The target is a bacterial phycobilisome protein, with this sequence: MLQSSQLQTLRSRYLQLTNQTLPDLAKTRAFSVRFNHCFQRIILDNLFQTCWYEALESKTPAYQQLSTSQLEAAIDLAEAIIEQPDEYLNQLNDNSLRWRGHKN

The starting design is a 90-residue minibinder: MSLKKILKKLKPKDVKKWLDENPKEAAKIMKNFNMSREEVVEFLMEFAKEGPEPPEKDVDFDFAGYYTRKKAKLMKKFLRKFMRDVKKAQ

Computed backbone of the complex, before any changes:
Amino acid sequence: MLQSSQLQTLRSRYLQLTNQTLPDLAKTRAFSVRFNHCFQRIILDNLFQTCWYEALESKTPAYQQLSTSQLEAAIDLAEAIIEQPDEYLNQLNDNSLRWRGHKN
Amino acid sequence: MSLKKILKKLKPKDVKKWLDENPKEAAKIMKNFNMSREEVVEFLMEFAKEGPEPPEKDVDFDFAGYYTRKKAKLMKKFLRKFMRDVKKAQ
């Protein structure tokens, strides 16, 4: 049915954005991070408004645990990082680091 | 001292020293991930900010299917050794 195909499509888009598009963009933007795992951390933490390990099971990859609506929201965050000034990503990273105890 | 607290105090010089002490592991990561030494230092510094406190953070070392199985296994081994050695040095 369409839900399973939609889920696979959303997972692929999320992974393309976080593993390829955003790291490539970081080569020319003034982002505070540049690696795929950093973008995944930032997006997932801001999606759940806490360290995402507290919202999801740690033994399964995070992207496999997101609903279609959560994947859509994660994709929206990734696209906003692309469209907004660099400060938007940097603020999301600051949020993530605060929730993880690395910033005040 | 917990691993999280140790990782918060980590400086680039500590990572560089660890890479010098682990040249074979460093070479594998640099080759398989097409990373310079400086990029590996930056990678480990950013990884330290993620905090490996929840058990099973190892699932995310696969980076949600981004890496092939071989690359994911190499990175997991590399990061586990790094974390163990950093904690032991305290």

Nothing here is measured experimentally; all structures and effects on binding are computational predictions.

## Trial 1: E39T + F47W

For E39T + F47W, the model expects binding to rise sharply. Both positions lie in the binder's helix 4. Glu39 makes a salt bridge with the target's Arg34; the shorter Thr39 hydrogen-bonds to that arginine instead and packs against the neighbouring Phe35. Phe47 only grazes the target's His37, whereas the larger Trp47 ring rests against it. Closer packing plausibly explains the gain, though the binder also shifts and the two substitutions cannot be separated. Both are carried forward in the best design so far.

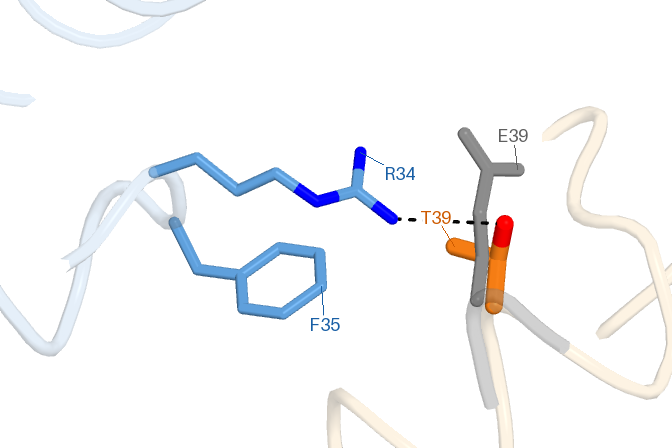
E39T beside the target's Arg34 and Phe35, with the old side chain gray, the new one orange and target residues blue. Throughout, dashed lines are the polar contacts of just the one model drawn; the text goes by what most predictions agree on, which may be fewer bonds.

## Trial 2: K4L + K8Y + E50L

Putting K4L + K8Y + E50L in the binder is predicted to weaken binding greatly. Glu50, in helix 4, hydrogen-bonds to the target's His37 and forms a salt bridge with its Arg41; leucine still packs on Arg41 but can make neither bond. In helix 1, Tyr8 lies against the target's His102 but gives up Lys8's hydrogen bond to the backbone of the target's Gly101, while position 4 stays marginal. The lost polar bonds are the likely cost.

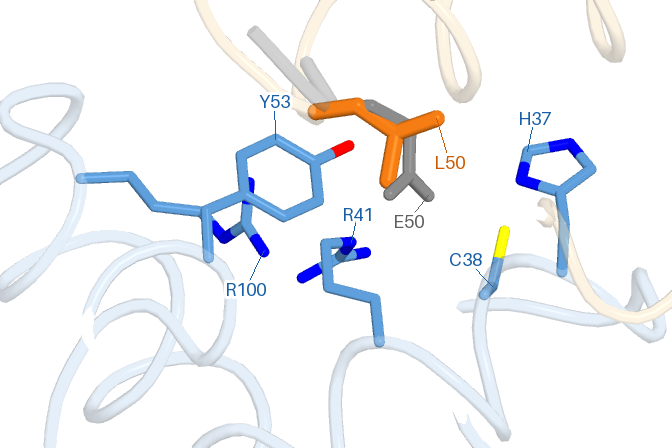
E50L with the target's His37, Cys38, Arg41, Tyr53 and Arg100.

## Trial 3: E50V + D58Q

Variant E50V + D58Q is modelled as a badly compromised binder. Like leucine, Val50 keeps the packing on the target's Arg41 but forfeits the salt bridge and the hydrogen bond to His37. In the binder's loop, Gln58 reaches the target's Trp52 and Tyr53, where Asp58 has no steady contact. That evidently does not compensate, suggesting that position 50 needs its carboxylate.

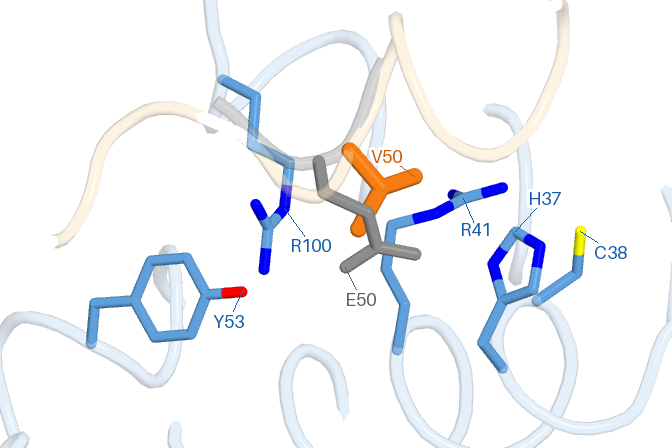
E50V with the target's His37, Cys38, Arg41, Tyr53 and Arg100.

## Trial 4: F43T + W47H + E53D

Once F43T + W47H + E53D is made, the predicted interaction is severely undermined, and the binder cannot be placed reliably. In the best design so far, Phe43 in helix 4 covers the target's Phe35 and His37, with Trp47 also against His37. Shrinking both probably strips away too much aromatic surface. The loop residue Glu53 only brushes the target's Tyr53 to begin with.

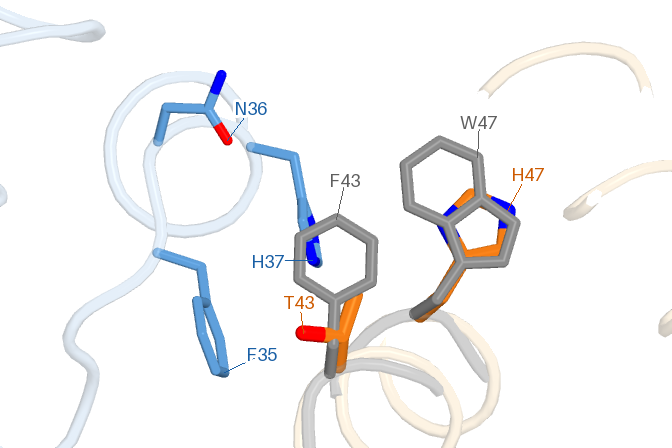
F43T and W47H laid onto the earlier design's pose, near the target's Phe35, Asn36 and His37.

## Trial 5: E46R + D58P + D60E

With E46R + D58P + D60E, predicted affinity falls steeply, and the binder docks differently. Glu46 in helix 4 packs on the target's Phe35 and Cys38; Arg46 finds no lasting contact, perhaps repelled by the target's nearby Arg41. In the loop, position 58 stays unengaged, and Glu60 swaps Asp60's contacts with the target's Pro61 and Ala62 for a backbone hydrogen bond to its His37.

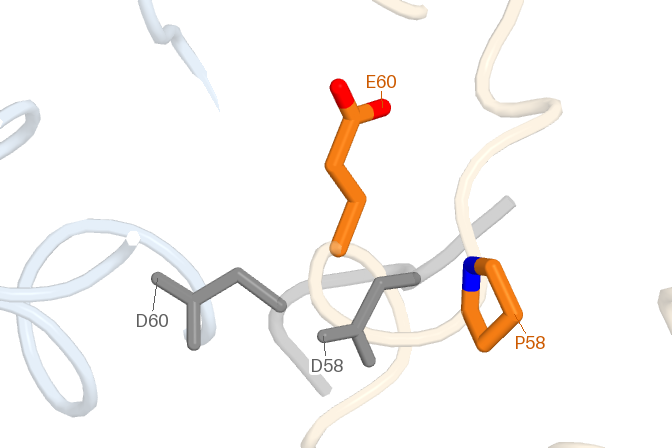
D60E and D58P, with the old binder laid onto the new pose and no target residue close enough to draw.

## Trial 6: P54I + A64G + Y66F

The short version for P54I + A64G + Y66F: likely better binding. All three sit in the binder's loop, and their own contacts explain little. Ile54 now grazes the target's Tyr53, Gly64 grazes its Leu15 and Tyr63, and Phe66 keeps Tyr66's packing on Asn19 while losing Gln20.

The benefit may be indirect, since in helix 4 Trp47 gains a hydrogen bond to the target's His37 and Lys49 packs on its His102, although Glu50 loses a backbone hydrogen bond to Tyr53. These substitutions join E39T + F47W in the best design so far.

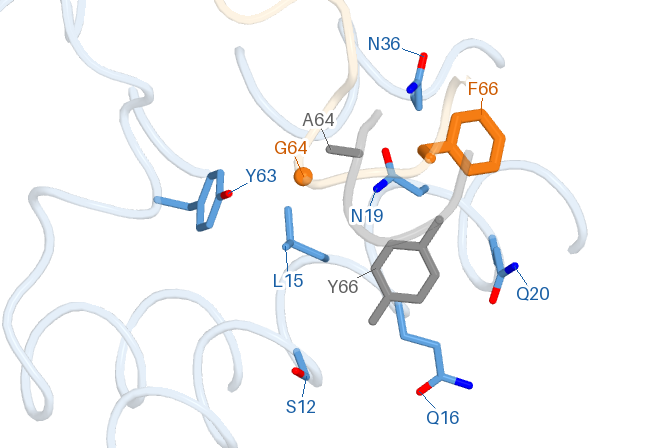
Y66F and A64G with target residues including Leu15, Asn19, Gln20 and Tyr63.

## Trial 7: A26V + K28L + K87E

For A26V + K28L + K87E, the model expects binding to fall sharply. Positions 26 and 28 in helix 3 and position 87 in helix 5 have no steady target contact before or after. Yet the binder shifts, and Trp47 loses its hydrogen bond to the target's His37. Direct contacts do not explain this; the binder's own packing may be disturbed.

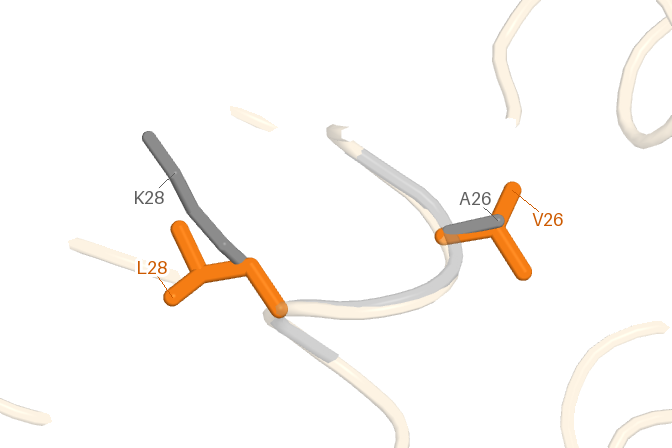
A26V and K28L, with the old binder laid onto the new pose and no target residue within drawing range.

## Trial 8: A48L + D58S + F66W

In the binder, A48L + D58S + F66W is predicted to weaken binding substantially. Trp66 spreads beyond Phe66's contact with the target's Asn19 onto Leu15, Gln16 and Gln20. Position 48 in helix 4 still only skims the target's His102, and Ser58 loses Asp58's faint contact. The hydrogen bond from Trp47 to the target's His37 disappears, so the extra bulk may come at the expense of fit elsewhere.

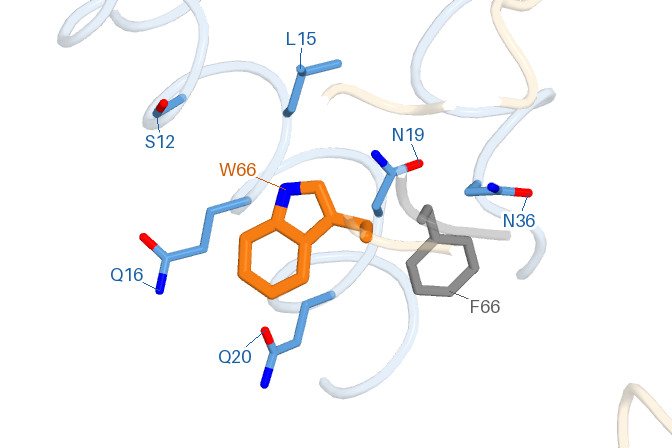
F66W with target residues including Leu15, Gln16, Asn19 and Gln20.

## Trial 9: K28L + E53G

Variant K28L + E53G behaves in the model as a much poorer binder. Position 28 remains off the interface. The binder's Glu53 by now packs on the target's Tyr53, a contact that glycine largely loses and whose loop it may also loosen. Lys8 no longer packs on the target's Gly101, and Trp47 again loses its hydrogen bond to the target's His37.

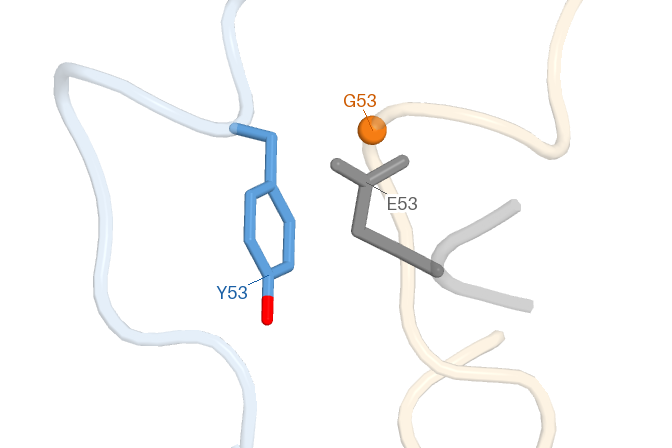
E53G beside the target's Tyr53, with the old binder laid onto the new pose.

## Trial 10: K28L + K87E

Once K28L + K87E is made, the predicted interaction is weakened. Neither position has steady target contact before or after, so it is unclear why Trp47's hydrogen bond to the target's His37 goes. This is trial 7 without A26V, and the loss is milder, implying that Val26 adds harm in that combination.

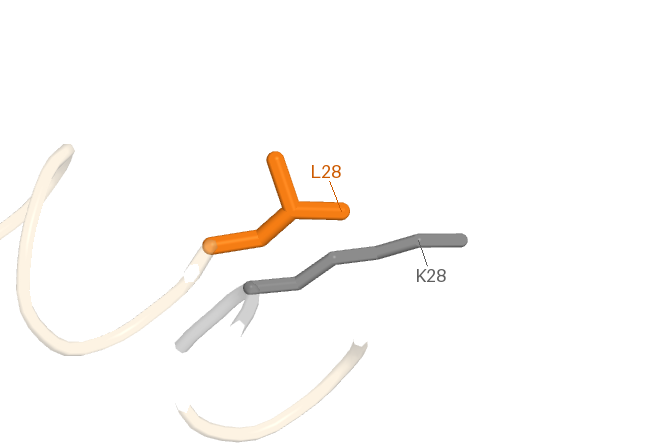
K28L, with no target residue near enough to draw.

## Trial 11: E42K + F66H

With E42K + F66H, computed affinity drops heavily, and no dependable pose emerges. Glu42 in helix 4 packs on the target's Arg34 and Phe35 and makes a salt bridge with the arginine, so lysine would set like charges together. That is a plausible cause, though His66 also puts a smaller, more polar ring where Phe66 meets the target's Asn19.

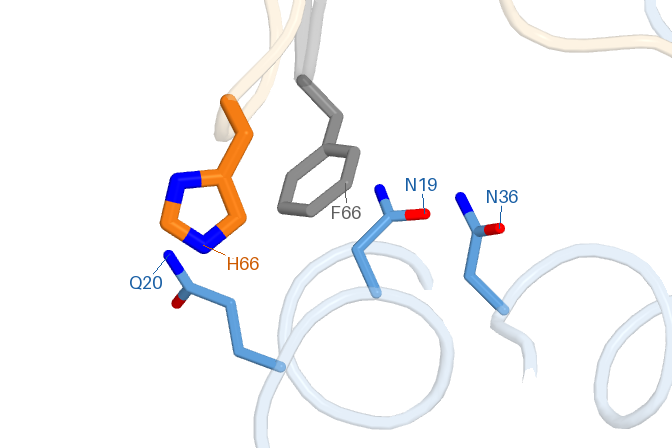
F66H laid onto the earlier design's pose, near the target's Asn19, Gln20 and Asn36.

## Trial 12: F43A + K57E

In short, F43A + K57E likely means far worse binding, with no trustworthy placement. Alanine removes the ring that covers the target's Phe35 and His37, while K57E reverses the charge of a loop residue lying against the target's Ser58. Together with trial 4, this suggests that position 43 needs a large side chain.

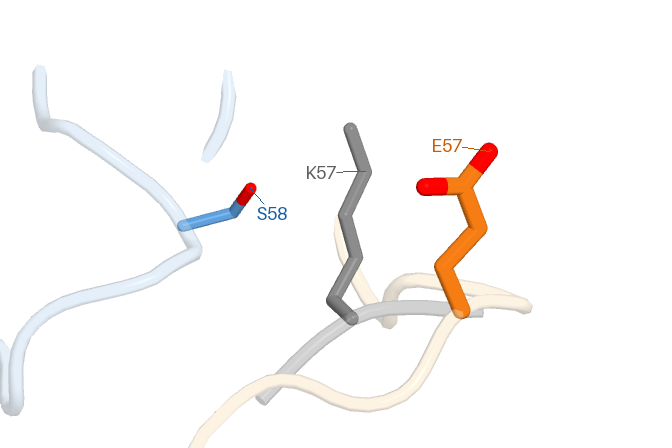
K57E laid onto the earlier design's pose, beside the target's Ser58.

## Trial 13: E42K + F66Y + Y67G

For E42K + F66Y + Y67G, the model expects a steep fall in binding and cannot settle on a complex. Earlier designs accommodate Tyr66 against the target's Asn19, and the binder's Tyr67 only brushes the target's Asn36, though glycine could loosen this loop. Suspicion falls mainly on Lys42 facing the target's Arg34, as in trial 11.

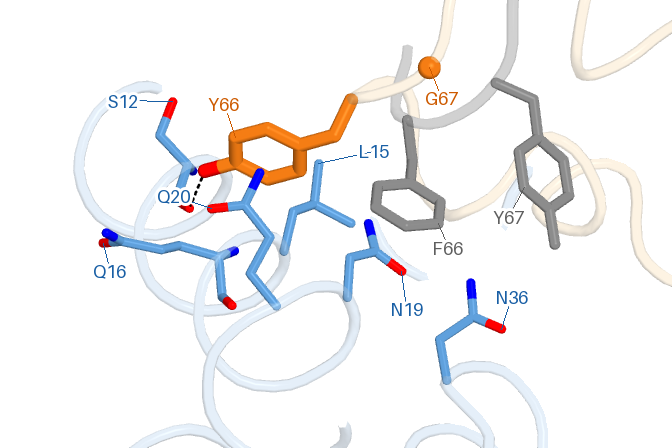
F66Y and Y67G with target residues including Asn19, Gln20 and Asn36.

## Trial 14: E46Q + A48L + D58A

Introducing E46Q + A48L + D58A is predicted to weaken binding greatly. Gln46 keeps Glu46's contact with the target's Cys38 but loses the packing on Phe35 and the salt bridge with Arg41. Leu48 and Ala58 lose what little contact their predecessors have. The binder shifts, and Lys8, Trp47 and Lys49 all shed interactions. Glutamine is nearly glutamate's shape, so the missing charge is a reasonable suspect.

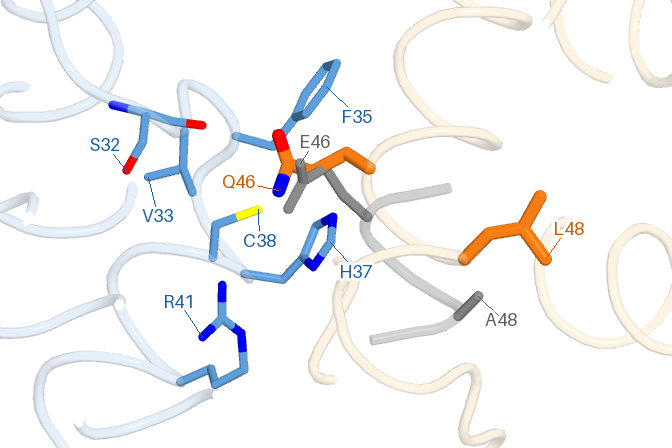
E46Q and A48L with target residues including Phe35, Cys38 and Arg41.

## Trial 15: T39V + W47Y

Variant T39V + W47Y is computed to be a much weaker binder. Val39 still packs on the target's Phe35 but lacks the hydroxyl for hydrogen-bonding to Arg34. Tyr47 likewise packs on the target's His37 without Trp47's hydrogen bond. Elsewhere, Glu50 gains packing on that histidine and Lys49 leaves the target's His102. Packing alone seems insufficient at one or both substituted positions.

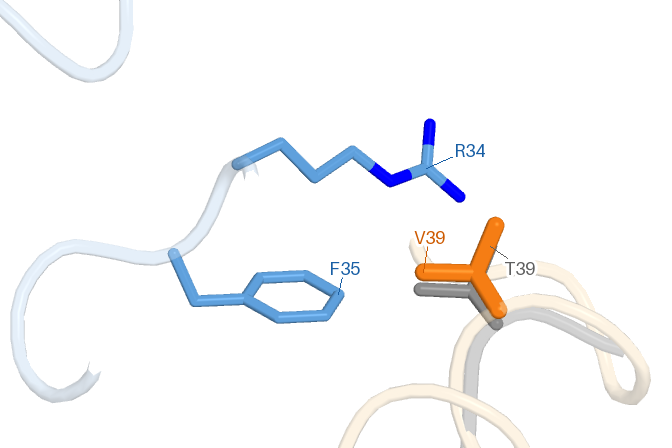
T39V beside the target's Arg34 and Phe35.

## Trial 16: K49R + E50S + F63Y

Once K49R + E50S + F63Y is made, the modelled interaction is badly undermined, leaving no credible pose. Serine cannot supply Glu50's salt bridge with the target's Arg41, which fits the earlier losses at this position. The other substitutions are conservative but alter engaged residues: Lys49 packs on the target's Leu97 and His102, and the loop's Phe63 on its His37 and Gln40.

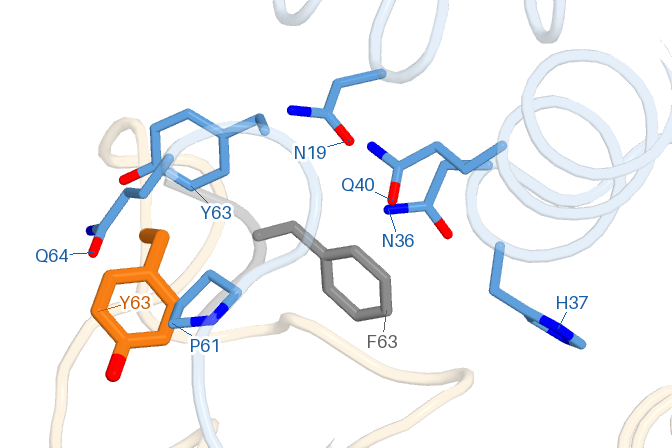
F63Y laid onto the earlier design's pose, with target residues including Asn19, His37 and Gln40.

## Trial 17: K8T + W47N + E50T

With K8T + W47N + E50T, predicted affinity falls a long way, and the binder's position is uncertain. The substitutions remove the long lysine that reaches the target's Gly101, the indole on its His37 and the charge paired with its Arg41. Small polar side chains probably cannot stand in for these, though the blame cannot be apportioned.

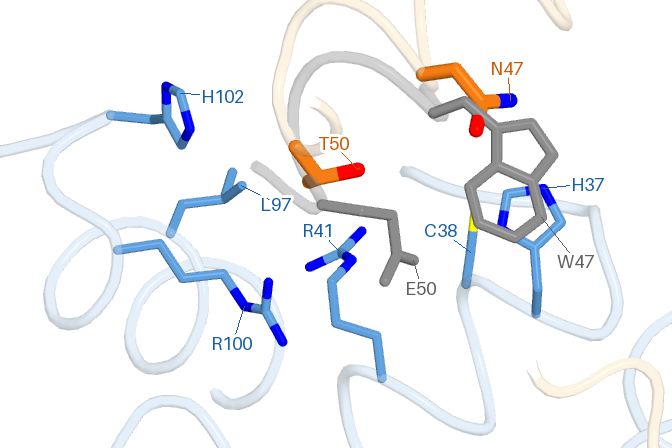
E50T and W47N with target residues including His37, Arg41 and Arg100.

## Trial 18: T39L + W47H + I54Y

The short version for T39L + W47H + I54Y: likely much worse binding. Leu39 packs on the target's Arg34 and Phe35, and His47 on its His37, but the hydrogen bonds of Thr39 and Trp47 are both gone. Tyr54 makes fuller contact with the target's Tyr53 than Ile54 does, apparently without making up the difference. This echoes trial 15.

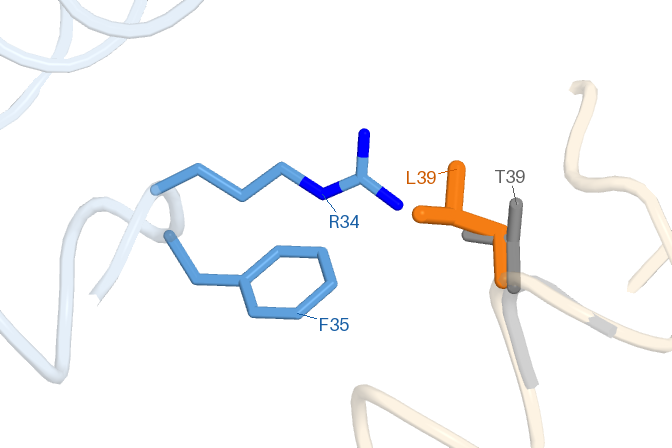
T39L beside the target's Arg34 and Phe35.

## Trial 19: E42A + D58S + F66I

For E42A + D58S + F66I, the model expects binding to drop markedly. Ala42 still touches the target's Phe35 but loses Arg34, salt bridge included. In the binder's loop, Ser58 now meets the target's Trp52, and Ile66 adds Gln20 to the Asn19 contact. Thr39 and Trp47 lose their hydrogen bonds, suggesting that Glu42 may help hold helix 4 in register.

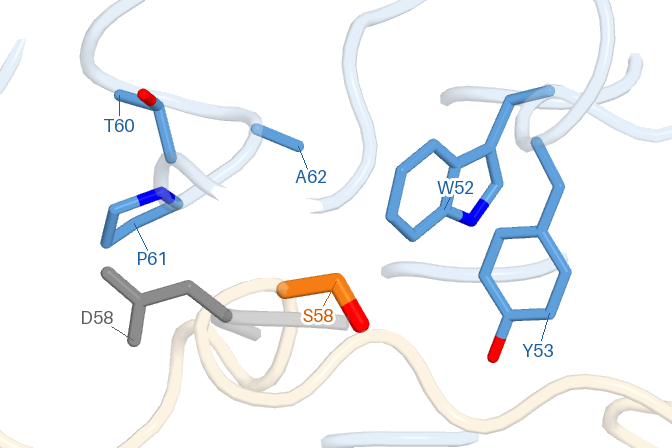
D58S with target residues including Trp52 and Tyr53, the old binder laid onto the new pose.

## The final design

The best design overall comes from trial 6 and carries E39T + F47W + P54I + A64G + Y66F. It is predicted to bind far better than the starting design, with a confidently modelled interface.

Its sequence is: MSLKKILKKLKPKDVKKWLDENPKEAAKIMKNFNMSRETVVEFLMEWAKEGPEIPEKDVDFDFGGFYTRKKAKLMKKFLRKFMRDVKKAQ

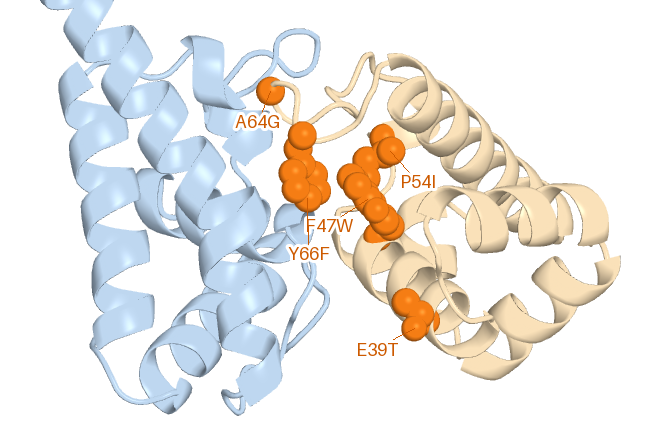
The whole final complex, with the target pale blue, the binder pale orange and side chains that differ from the start as orange spheres.

## What this target wants

Every trial changes several residues, so preferences at single positions are inferences. The predictions favor a binder whose helix 4 lays aromatic rings on the target's Phe35 and His37 and flanks them with acids. Position 43 suits phenylalanine, spanning both target rings, and position 47 suits tryptophan, which both packs on and hydrogen-bonds to His37. Glutamates at 42, 46 and 50 answer the target's arginines, the first pairing with Arg34 and the others with Arg41. At 39, threonine combines a hydrogen bond to Arg34 with packing on Phe35.

Around this core, the favored design keeps Lys8 and Lys49 against the target's C-terminal end. Its loop sets Glu53 on the target's Tyr53, Phe63 on His37 and Gln40, and Phe66 on Asn19.

The predictions argue against neutralizing or reversing the three helix 4 glutamates, shrinking the aromatics at 43 and 47, or trading the hydrogen bonds at 39 and 47 for packing alone. Extra loop contacts do not rescue predicted binding when these interactions are lost, and even substitutions away from the interface, in helices 3 and 5, can lower it.